Substitutions in a nanobody designed against a bacterial ferredoxin subunit

The target is the non-heme iron oxygenase ferredoxin subunit of a Gemmatimonadales bacterium: MSGDTVTGENWVRVAALSQCVESGCIHAVSPGGQDIVVIRWEDEIYALEDNCSHQDFPLSDGIVENGQIECVFHGAKFDVRSGKATQLPAIKPVRTYPVRIEGDEIFIQLD

The starting binder is a 122-residue nanobody: QVQLVESGGGLVQAGASLRLSCAASGSISSDGILGYGWYRQAPGKQRELVAAITSKSGYTNYADSVKGRFTISRDRAKNMVYLQMNSLKPEDTAVYYCNFRYRLRGEGEESWGQGTQVTVSS

The predicted pose of the binder on its target:
Amino acid sequence: MSGDTVTGENWVRVAALSQCVESGCIHAVSPGGQDIVVIRWEDEIYALEDNCSHQDFPLSDGIVENGQIECVFHGAKFDVRSGKATQLPAIKPVRTYPVRIEGDEIFIQLD
Amino acid sequence: QVQLVESGGGLVQAGASLRLSCAASGSISSDGILGYGWYRQAPGKQRELVAAITSKSGYTNYADSVKGRFTISRDRAKNMVYLQMNSLKPEDTAVYYCNFRYRLRGEGEESWGQGTQVTVSS
Repeated sequence: MSGDTVTGENWVRVAALSQCVESGCIHAVSPGGQDIVVIRWEDEIYALEDNCSHQDFPLSDGIVENGQIECVFHGAKFDVRSGKATQLPAIKPVRTYPVRIEGDEIFIQLD
Repeated sequence: QVQLVESGGGLVQAGASLRLSCAASGSISSDGILGYGWYRQAPGKQRELVAAITSKSGYTNYADSVKGRFTISRDRAKNMVYLQMNSLKPEDTAVYYCNFRYRLRGEGEESWGQGTQVTVSS
């Protein structure tokens, strides 16, 4: 145990903070190939799976408003913080990822 | 308020091609078309999705029955969506409707065209 710092967790860089506009979202791809939507809402950064669980469309093509991201088709909405479905026809939540910001770099935790 | 006009339908023989077009006309009260779709309805059947395309990335989705034969595309500058239908089969006979998803006062909205008939004879 010679003084190693526990690193940990599977934090991967997905986007630059400067790419994120308020009340907007961008598509990003993790090093492992996962599609991620990165959302800026009320000056906070959120990361969700970039797939509308209702119809397999990318959420990053949708609208961020009122703390929710709305899928392009059928009006499905998801809470940006929790990924929970908040408006029918969406029922199944989308996966969320913990976010860490270091300088201009946005990291998410895959595990 | 978005009004949609389909064109390009008709009567054709099996194996032929058709190209459907759909244009937004009248006033577009908000500027954000989010996505475009083509649906169809045969007599006695429910309306079904044929193809959809998102405005921002151009991501497409097709019904299994039309994959490889139909291609959806859009022209964002002209507020147009197209459906190229190749290798038409009698089973493709239906009224085809276009659908636009757009933003109105911050909320997602949609409009439907009145439909264009496609008839494929054997």

The site combines the target's hydrophobic Phe57, Pro58, Ile63, Val72 and Phe73 with its acidic Asp61, in a helix, and Glu65, in a strand. Of the nanobody's three binding loops, CDR2 lies over target Phe57 and Asp61, CDR1 meets target Ile63, and CDR3 reaches target Ile63, Glu65, Val72 and Phe73. Numbering is sequential along each chain and follows no antibody scheme.

All structures and binding effects are computed with a model, and none is measured. Each step makes substitutions in the running best binder, initially the starting design.

Step 1 changes isoleucine 53 to leucine in CDR2 and glycine 106 to asparagine in CDR3. The old residues only graze target Phe73 and Glu65, respectively. The variant's predicted affinity is about the same as that of the running best, which is retained. Leu53 still grazes target Phe73, and Asn106 lightly brushes target Ile63 and Glu65, so both positions appear peripheral.

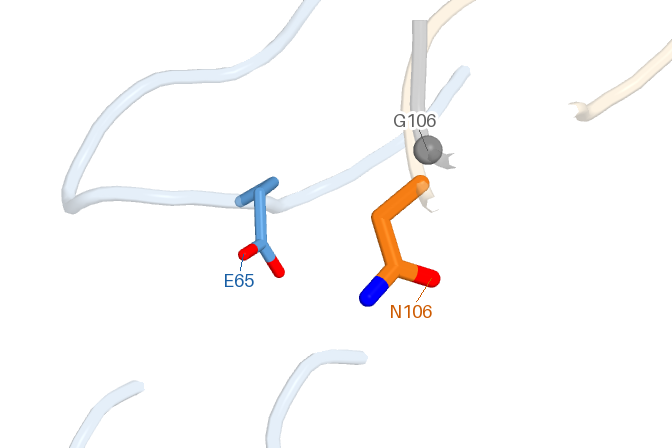
Glycine 106 to asparagine is shown near target Glu65, with the old residue gray, the new one orange and the target blue. Throughout, dashed lines are the polar contacts of just the one model drawn; the text goes by what most predictions agree on, which may be fewer bonds.

Step 2 changes leucine 34 to proline in CDR1 and threonine 54 to histidine in CDR2. Leu34 rests against target Ile63, while Thr54 contacts target Phe57 and hydrogen-bonds to target Asp61. With these in place, modelled binding is much weaker than for the running best, and the binder cannot be placed reliably. Proline may distort its loop, and histidine may be too large for the threonine's space.

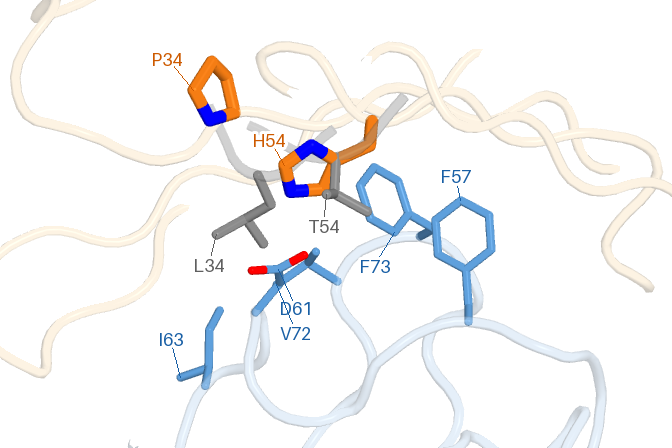
Leucine 34 to proline and threonine 54 to histidine are shown with target Phe57, Asp61 and Ile63.

Step 3 changes glycine 35 to asparagine in CDR1 and tyrosine 59 to asparagine in CDR2. Gly35 skims target Val72 and Phe73; Tyr59 lies against target Phe57 and Pro58 and hydrogen-bonds to the backbone of target Asp56. The variant is expected to be an inferior binder. Asn35 bonds to the backbone of target Val72, and Asn59 keeps target Pro58 and bonds to target Asp61. Binder Leu34 and Leu49 also gain packing, but these additions apparently do not make up for the tyrosine's lost contacts.

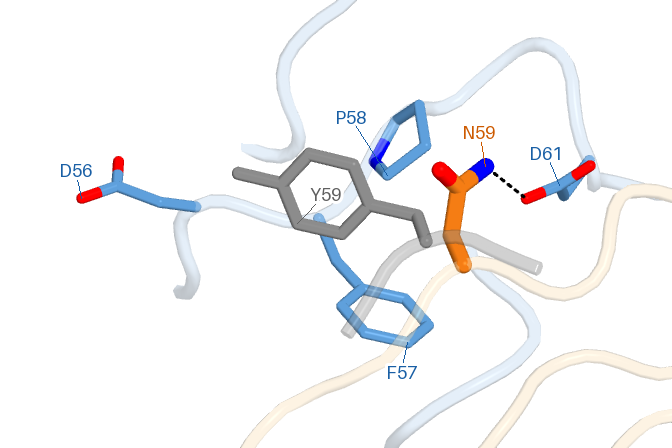
Tyrosine 59 to asparagine is shown with target Asp56, Phe57, Pro58 and Asp61.

Step 4 changes serine 57 to tyrosine in CDR2 and glycine 108 to tyrosine in CDR3. Ser57 hydrogen-bonds to target Asp61 through both backbone and side chain, whereas Gly108 has no persistent contact. Relative to the running best, the pair is predicted to strongly disfavor complex formation. No dependable arrangement emerges, perhaps because tyrosine cannot put its hydroxyl where serine does.

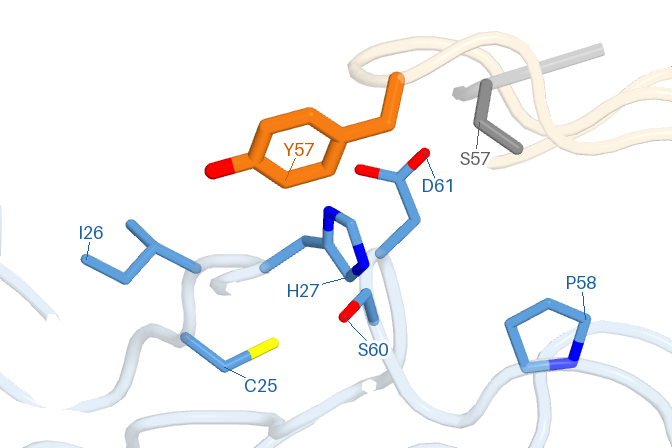
Serine 57 to tyrosine is shown with target Cys25, His27, Ser60 and Asp61.

Step 5 changes leucine 34 to tyrosine and tyrosine 59 to aspartate. Leu34 touches target Ile63, and Tyr59 spans target Asp56 to Pro58. The computed binding outlook is strongly negative, with no well-defined complex. Aspartate removes an aromatic ring and brings negative charge toward an acidic surface, a plausible penalty, although the larger residue at 34 could also contribute.

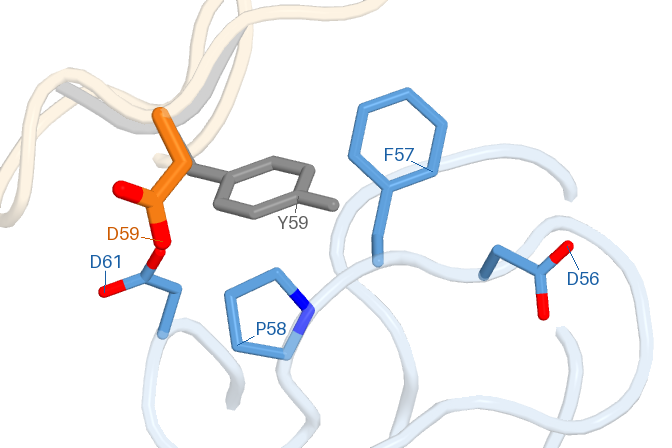
Tyrosine 59 to aspartate is overlaid on the earlier design's pose beside target Asp56, Phe57, Pro58 and Asp61.

Step 6 changes threonine 54 to leucine and glycine 106 to asparagine. Thr54 sits against target Phe57 and Asp61, and Gly106 scarcely reaches target Glu65. The predicted verdict is a large loss, and the binder's placement is uncertain. Because Asn106 is tolerated in step 1, the likelier cause is Leu54, which adds bulk and lacks a hydroxyl for target Asp61.

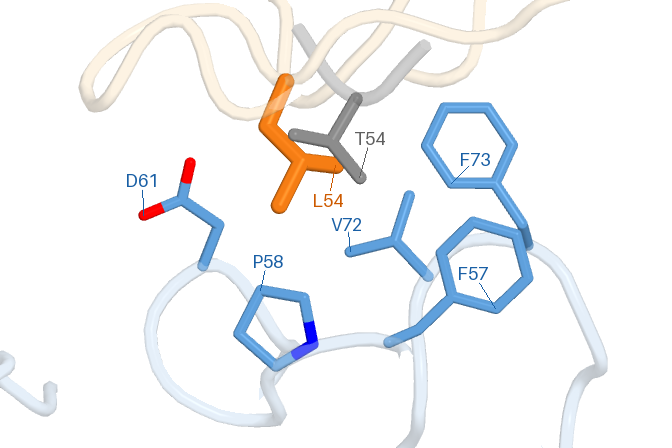
Threonine 54 to leucine is shown with target Phe57, Asp61 and Phe73.

Step 7 changes arginine 101 to histidine and arginine 103 to tyrosine, both in CDR3. Arg101 contacts target Phe73 and hydrogen-bonds to the backbone of target Val72; Arg103 lies on target Ile63 and forms a salt bridge with target Glu65. Predicted affinity is higher, and the variant becomes the running best. His101 keeps the packing but not the backbone bond, while Tyr103 covers target Ile63 and hydrogen-bonds to target Glu65. Rings may suit this hydrophobic patch better than flexible arginines, though the two contributions cannot be separated.

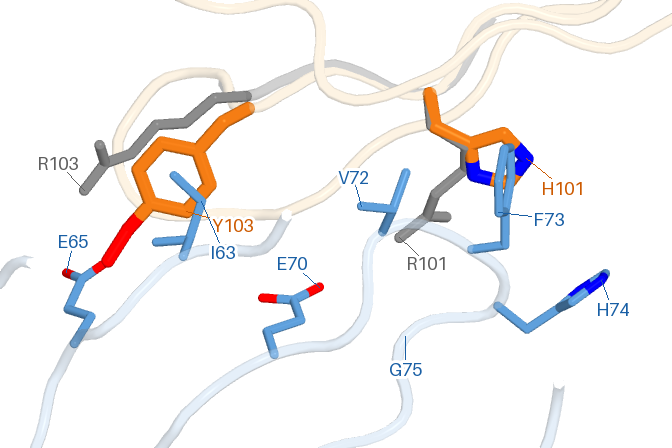
Arginine 101 to histidine and arginine 103 to tyrosine are shown with target Ile63, Glu65, Val72 and Phe73.

Step 8 changes alanine 52 to leucine and serine 57 to alanine in CDR2. Ala52 nestles against target Phe57 and Phe73, and Ser57 bonds to target Asp61. With these in place, modelled binding is much weaker, and no trustworthy complex results. Leucine may crowd the target's rings, while alanine gives up a hydroxyl that engages the aspartate.

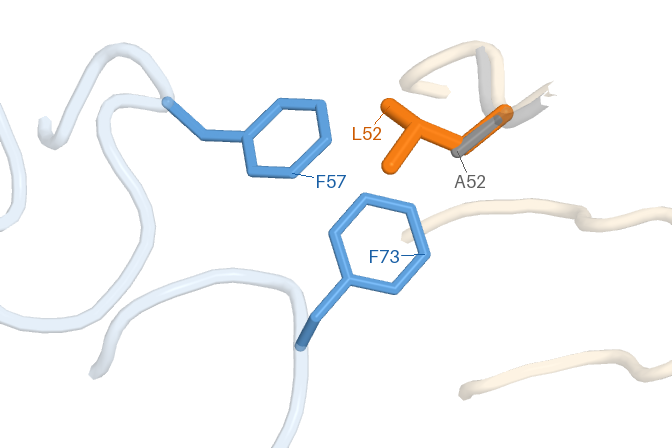
Alanine 52 to leucine is overlaid on the earlier design's pose beside target Phe57 and Phe73.

Step 9 changes glycine 108 to glutamine and glutamate 109 to glutamine in CDR3. In the running best, Gly108 just reaches target Glu70, and Glu109 has no lasting contact. The variant is expected to be a superior binder, and both substitutions are carried forward. Gln108 hydrogen-bonds to target Glu70 and to the backbone of target Cys71 and Phe73, and lies against target Val72 and Phe73. These contacts suggest an explanation, but Gln109, although it holds no contact, may also help by removing negative charge near an acidic site.

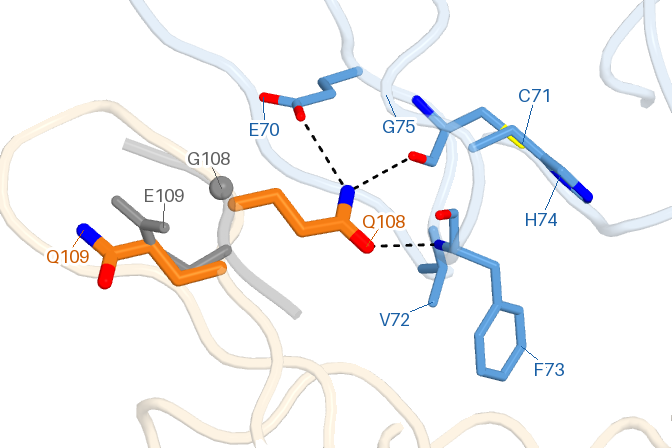
Glycine 108 to glutamine and glutamate 109 to glutamine are shown with target Glu70 through Gly75.

Step 10 changes histidine 101 to lysine and tyrosine 103 to lysine. His101 contacts target Phe73, and Tyr103 engages target Ile63 and Glu65. Relative to the running best, the pair is predicted to disfavor complex formation. Lys101 retains its neighbor, but Lys103 only grazes target Ile63, and Gln108 trades its hydrogen bonds for bonding to the backbone of target Val72. Positive charge seems a poor replacement for the tyrosine's fit.

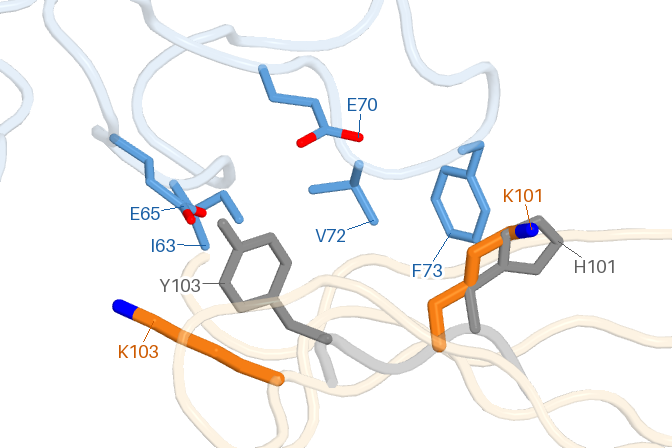
Histidine 101 to lysine and tyrosine 103 to lysine are shown with target Ile63, Glu65 and Phe73.

Step 11 changes lysine 56 to glycine in CDR2 and tyrosine 103 to arginine. Lys56 hydrogen-bonds to the backbone of target Cys25 and Ser60 and rests on target Asp61; Tyr103 covers target Ile63 and Glu65. The computed outlook is strongly negative, with no settled binding geometry. Arg103 is compatible with a defined complex in the starting design, so losing the lysine probably adds to the damage.

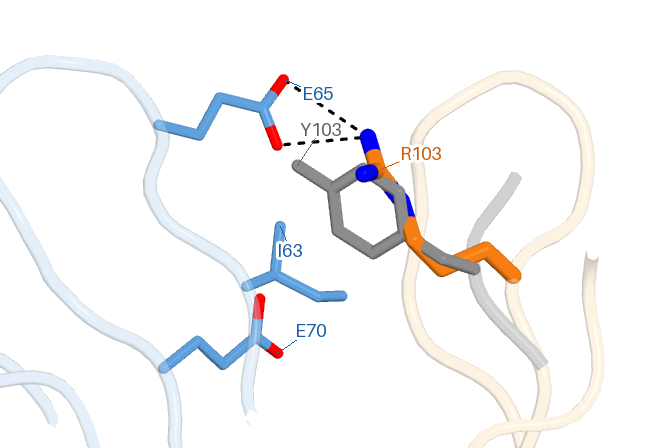
Tyrosine 103 to arginine is shown with target Ile63, Glu65 and Glu70.

Step 12 changes tyrosine 36 to proline in CDR1 and alanine 52 to lysine. Tyr36 brushes target Phe73, and Ala52 fits against target Phe57 and Phe73. The predicted verdict is a large loss, and the complex is poorly defined. A long, charged side chain probably fits badly against the phenylalanines, and proline may disturb the binder's backbone.

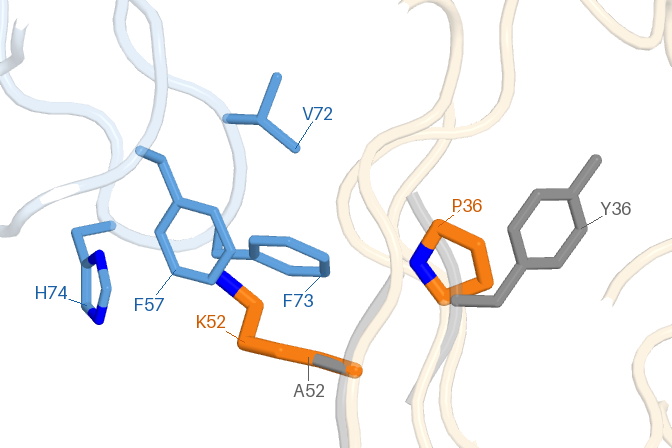
Tyrosine 36 to proline and alanine 52 to lysine are overlaid on the earlier design's pose beside target Phe57 and Phe73.

Step 13 changes leucine 34 to isoleucine and glycine 35 to serine. Leu34 now contacts target Ile63 and Val72, while Gly35 skims target Val72 and Phe73. Predicted affinity is much lower than that of the running best, with no reliable placement. The contacts do not explain so large an effect from such modest changes, though CDR1 may depend on a particular backbone shape.

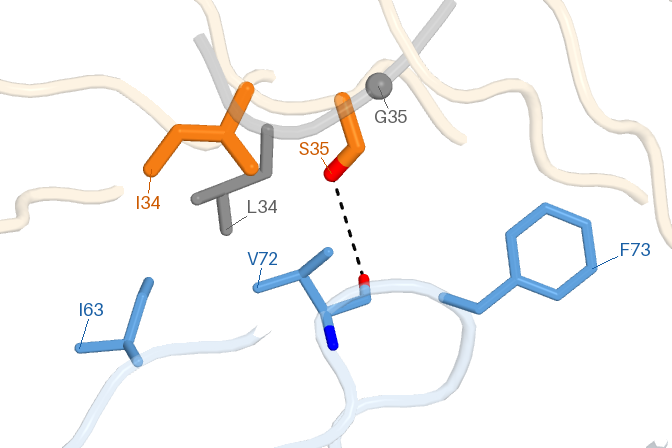
Leucine 34 to isoleucine and glycine 35 to serine are shown with target Ile63, Val72 and Phe73.

Step 14 changes histidine 101 to glycine and tyrosine 103 to arginine, replacing the rings that meet target Phe73, Ile63 and Glu65. With these in place, modelled binding is much weaker. Gly101 makes no stable contact, while Arg103 lies on target Ile63 and forms salt bridges with target Glu65 and Glu70. Binder Tyr59 loses its hydrogen bond, and those of Gln108 shift. The salt bridges apparently cannot offset the loss of ring packing.

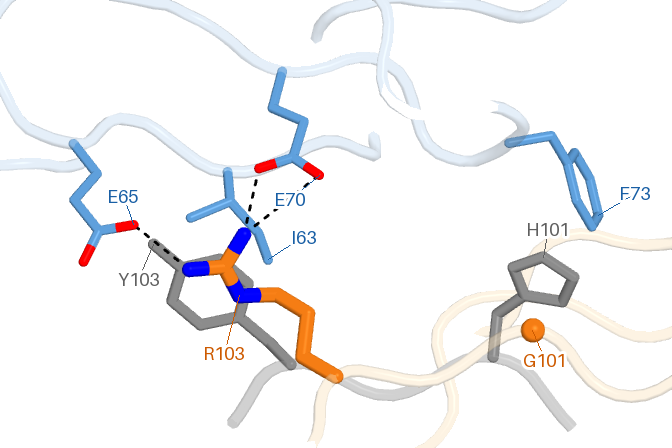
Histidine 101 to glycine and tyrosine 103 to arginine are shown with target Ile63, Glu65, Glu70 and Phe73.

Step 15 changes leucine 34 to phenylalanine and tyrosine 36 to histidine. Leu34 sits on target Ile63 and Val72, and Tyr36 lightly touches target Phe73. The variant is expected to be a far inferior binder. Both new residues keep those neighbors, but Tyr103 loses its hydrogen bond to target Glu65, and Gln108 its bond to the backbone of target Cys71. Reshaping CDR1 may therefore displace CDR3.

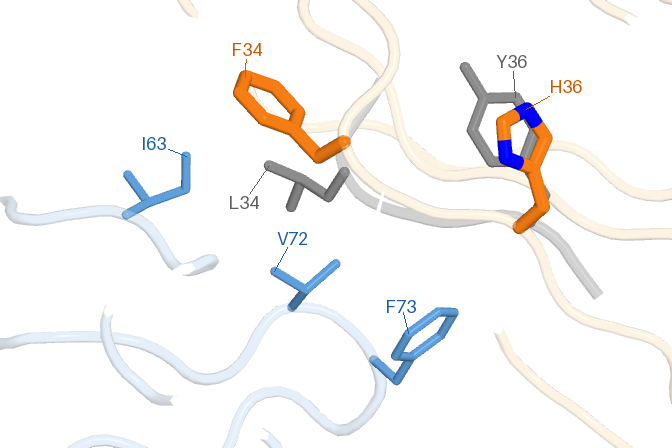
Leucine 34 to phenylalanine and tyrosine 36 to histidine are shown with target Ile63, Val72 and Phe73.

Step 16 changes lysine 56 to aspartate and asparagine 61 to tyrosine in CDR2. Lys56 engages target Cys25, Ser60 and Asp61, and binder Asn61 rests against target Phe57. The pair is predicted to strongly disfavor complex formation, and no convincing arrangement appears. The new aspartate cannot donate the lysine's hydrogen bonds and may repel target Asp61, while tyrosine may crowd target Phe57.

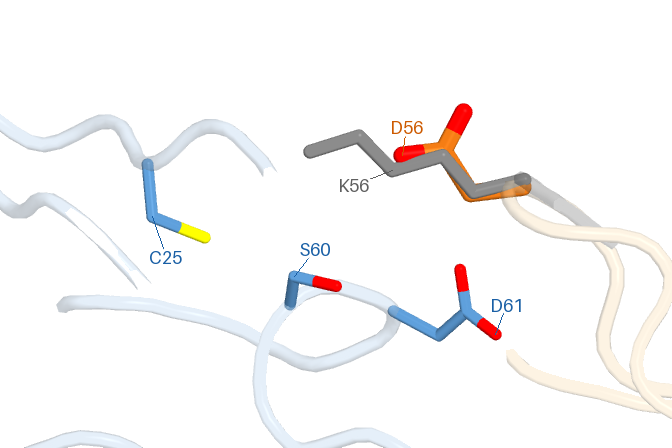
Lysine 56 to aspartate is overlaid on the earlier design's pose beside target Cys25, Ser60 and Asp61.

Step 17 changes threonine 54 to valine and tyrosine 59 to phenylalanine. Both old residues touch target Phe57, and they hydrogen-bond to target Asp61 and the backbone of target Asp56, respectively. The computed outlook is strongly negative, and the binder's position is unresolved. Each substitution roughly preserves shape while removing a hydroxyl, which suggests that at least one of these hydrogen bonds is important.

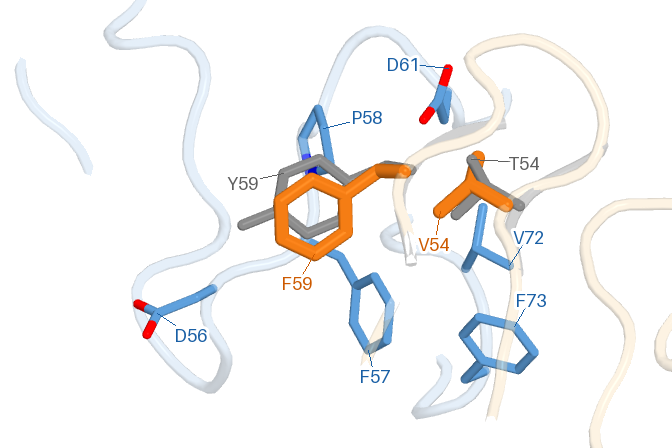
Threonine 54 to valine and tyrosine 59 to phenylalanine are overlaid on the earlier design's pose beside target Asp56, Phe57 and Asp61.

Step 18 changes serine 57 to tyrosine and tyrosine 103 to serine. Ser57 bonds to target Asp61, and Tyr103 lies across target Ile63 and Glu65. The predicted verdict is a large loss. Tyr57 reaches target His27 and Ser60 and bonds to the former's backbone, but now bonds to target Asp61 only through its own backbone. Ser103 hardly reaches target Ile63, and the contacts lost at the two positions seem to outweigh those gained.

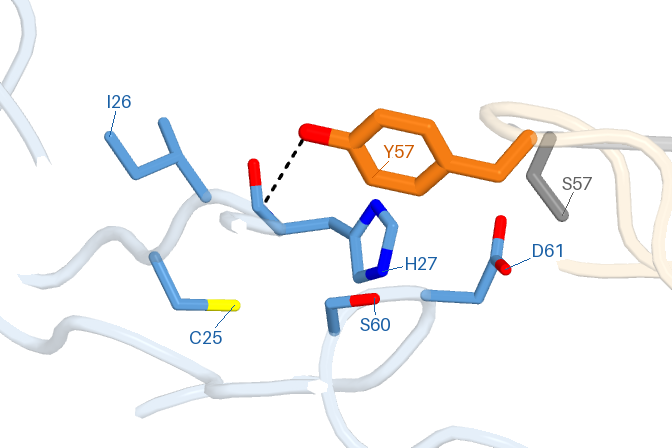
Serine 57 to tyrosine is shown with target His27, Ser60 and Asp61.

Step 19 changes glycine 35 to aspartate and threonine 54 to valine. Gly35 grazes target Val72 and Phe73, and Thr54 meets target Phe57 and Asp61. Predicted affinity is much lower, with no dependable complex. Valine cannot supply the threonine's hydrogen bond, and aspartate puts a charge beside hydrophobic residues; either could be responsible.

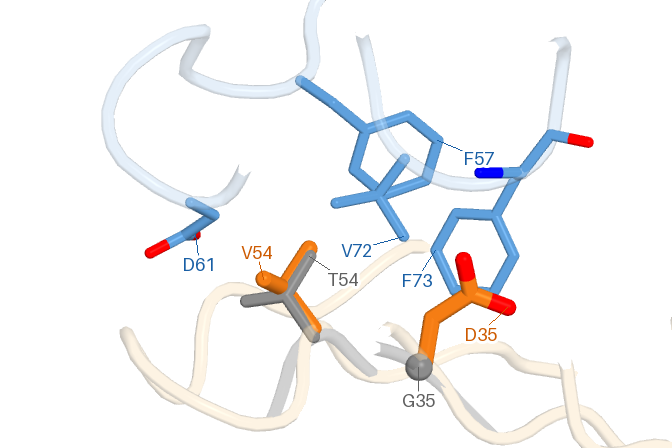
Glycine 35 to aspartate and threonine 54 to valine are overlaid on the earlier design's pose beside target Phe57, Asp61, Val72 and Phe73.

The best design overall comes from step 9 and carries His101, Tyr103, Gln108 and Gln109. It is predicted to bind better than the starting design, and its interface is modelled with moderate confidence.

Its sequence is: QVQLVESGGGLVQAGASLRLSCAASGSISSDGILGYGWYRQAPGKQRELVAAITSKSGYTNYADSVKGRFTISRDRAKNMVYLQMNSLKPEDTAVYYCNFHYYLRGEQQESWGQGTQVTVSS

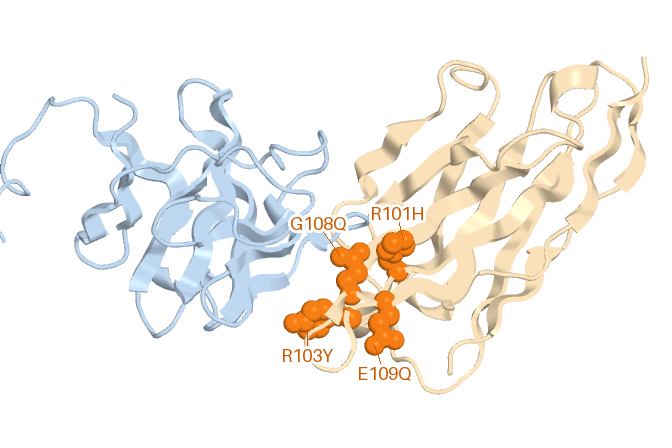
The whole final complex is shown with the target pale blue, the binder pale orange and the side chains that differ from the start as orange spheres.

Against this target, the predictions favor a CDR2 that combines close packing with well-placed hydrogen bonds. They favor a small Ala52 against target Phe57 and Phe73, hydroxyl-bearing Thr54 and Ser57 at target Asp61, and Lys56 reaching the target backbone, with Tyr59 and a compact Asn61 on target Phe57. In CDR1 they favor keeping Leu34, Gly35 and Tyr36. In CDR3 they favor rings at 101 and 103, over target Phe73 and Ile63, and neutral glutamines at 108 and 109, the first bonding along target Glu70 to Phe73.

Because the substitutions come in pairs, these single-position preferences are inferences. The predictions disfavor added bulk at binder positions 52, 54 and 57, removal of the CDR2 hydroxyls, aspartate at 35, 56 or 59, and proline or other reshaping in CDR1. Although the site is acidic, they favor ring packing and neutral hydrogen bonding at 101 and 103 over a pair of lysines or arginines.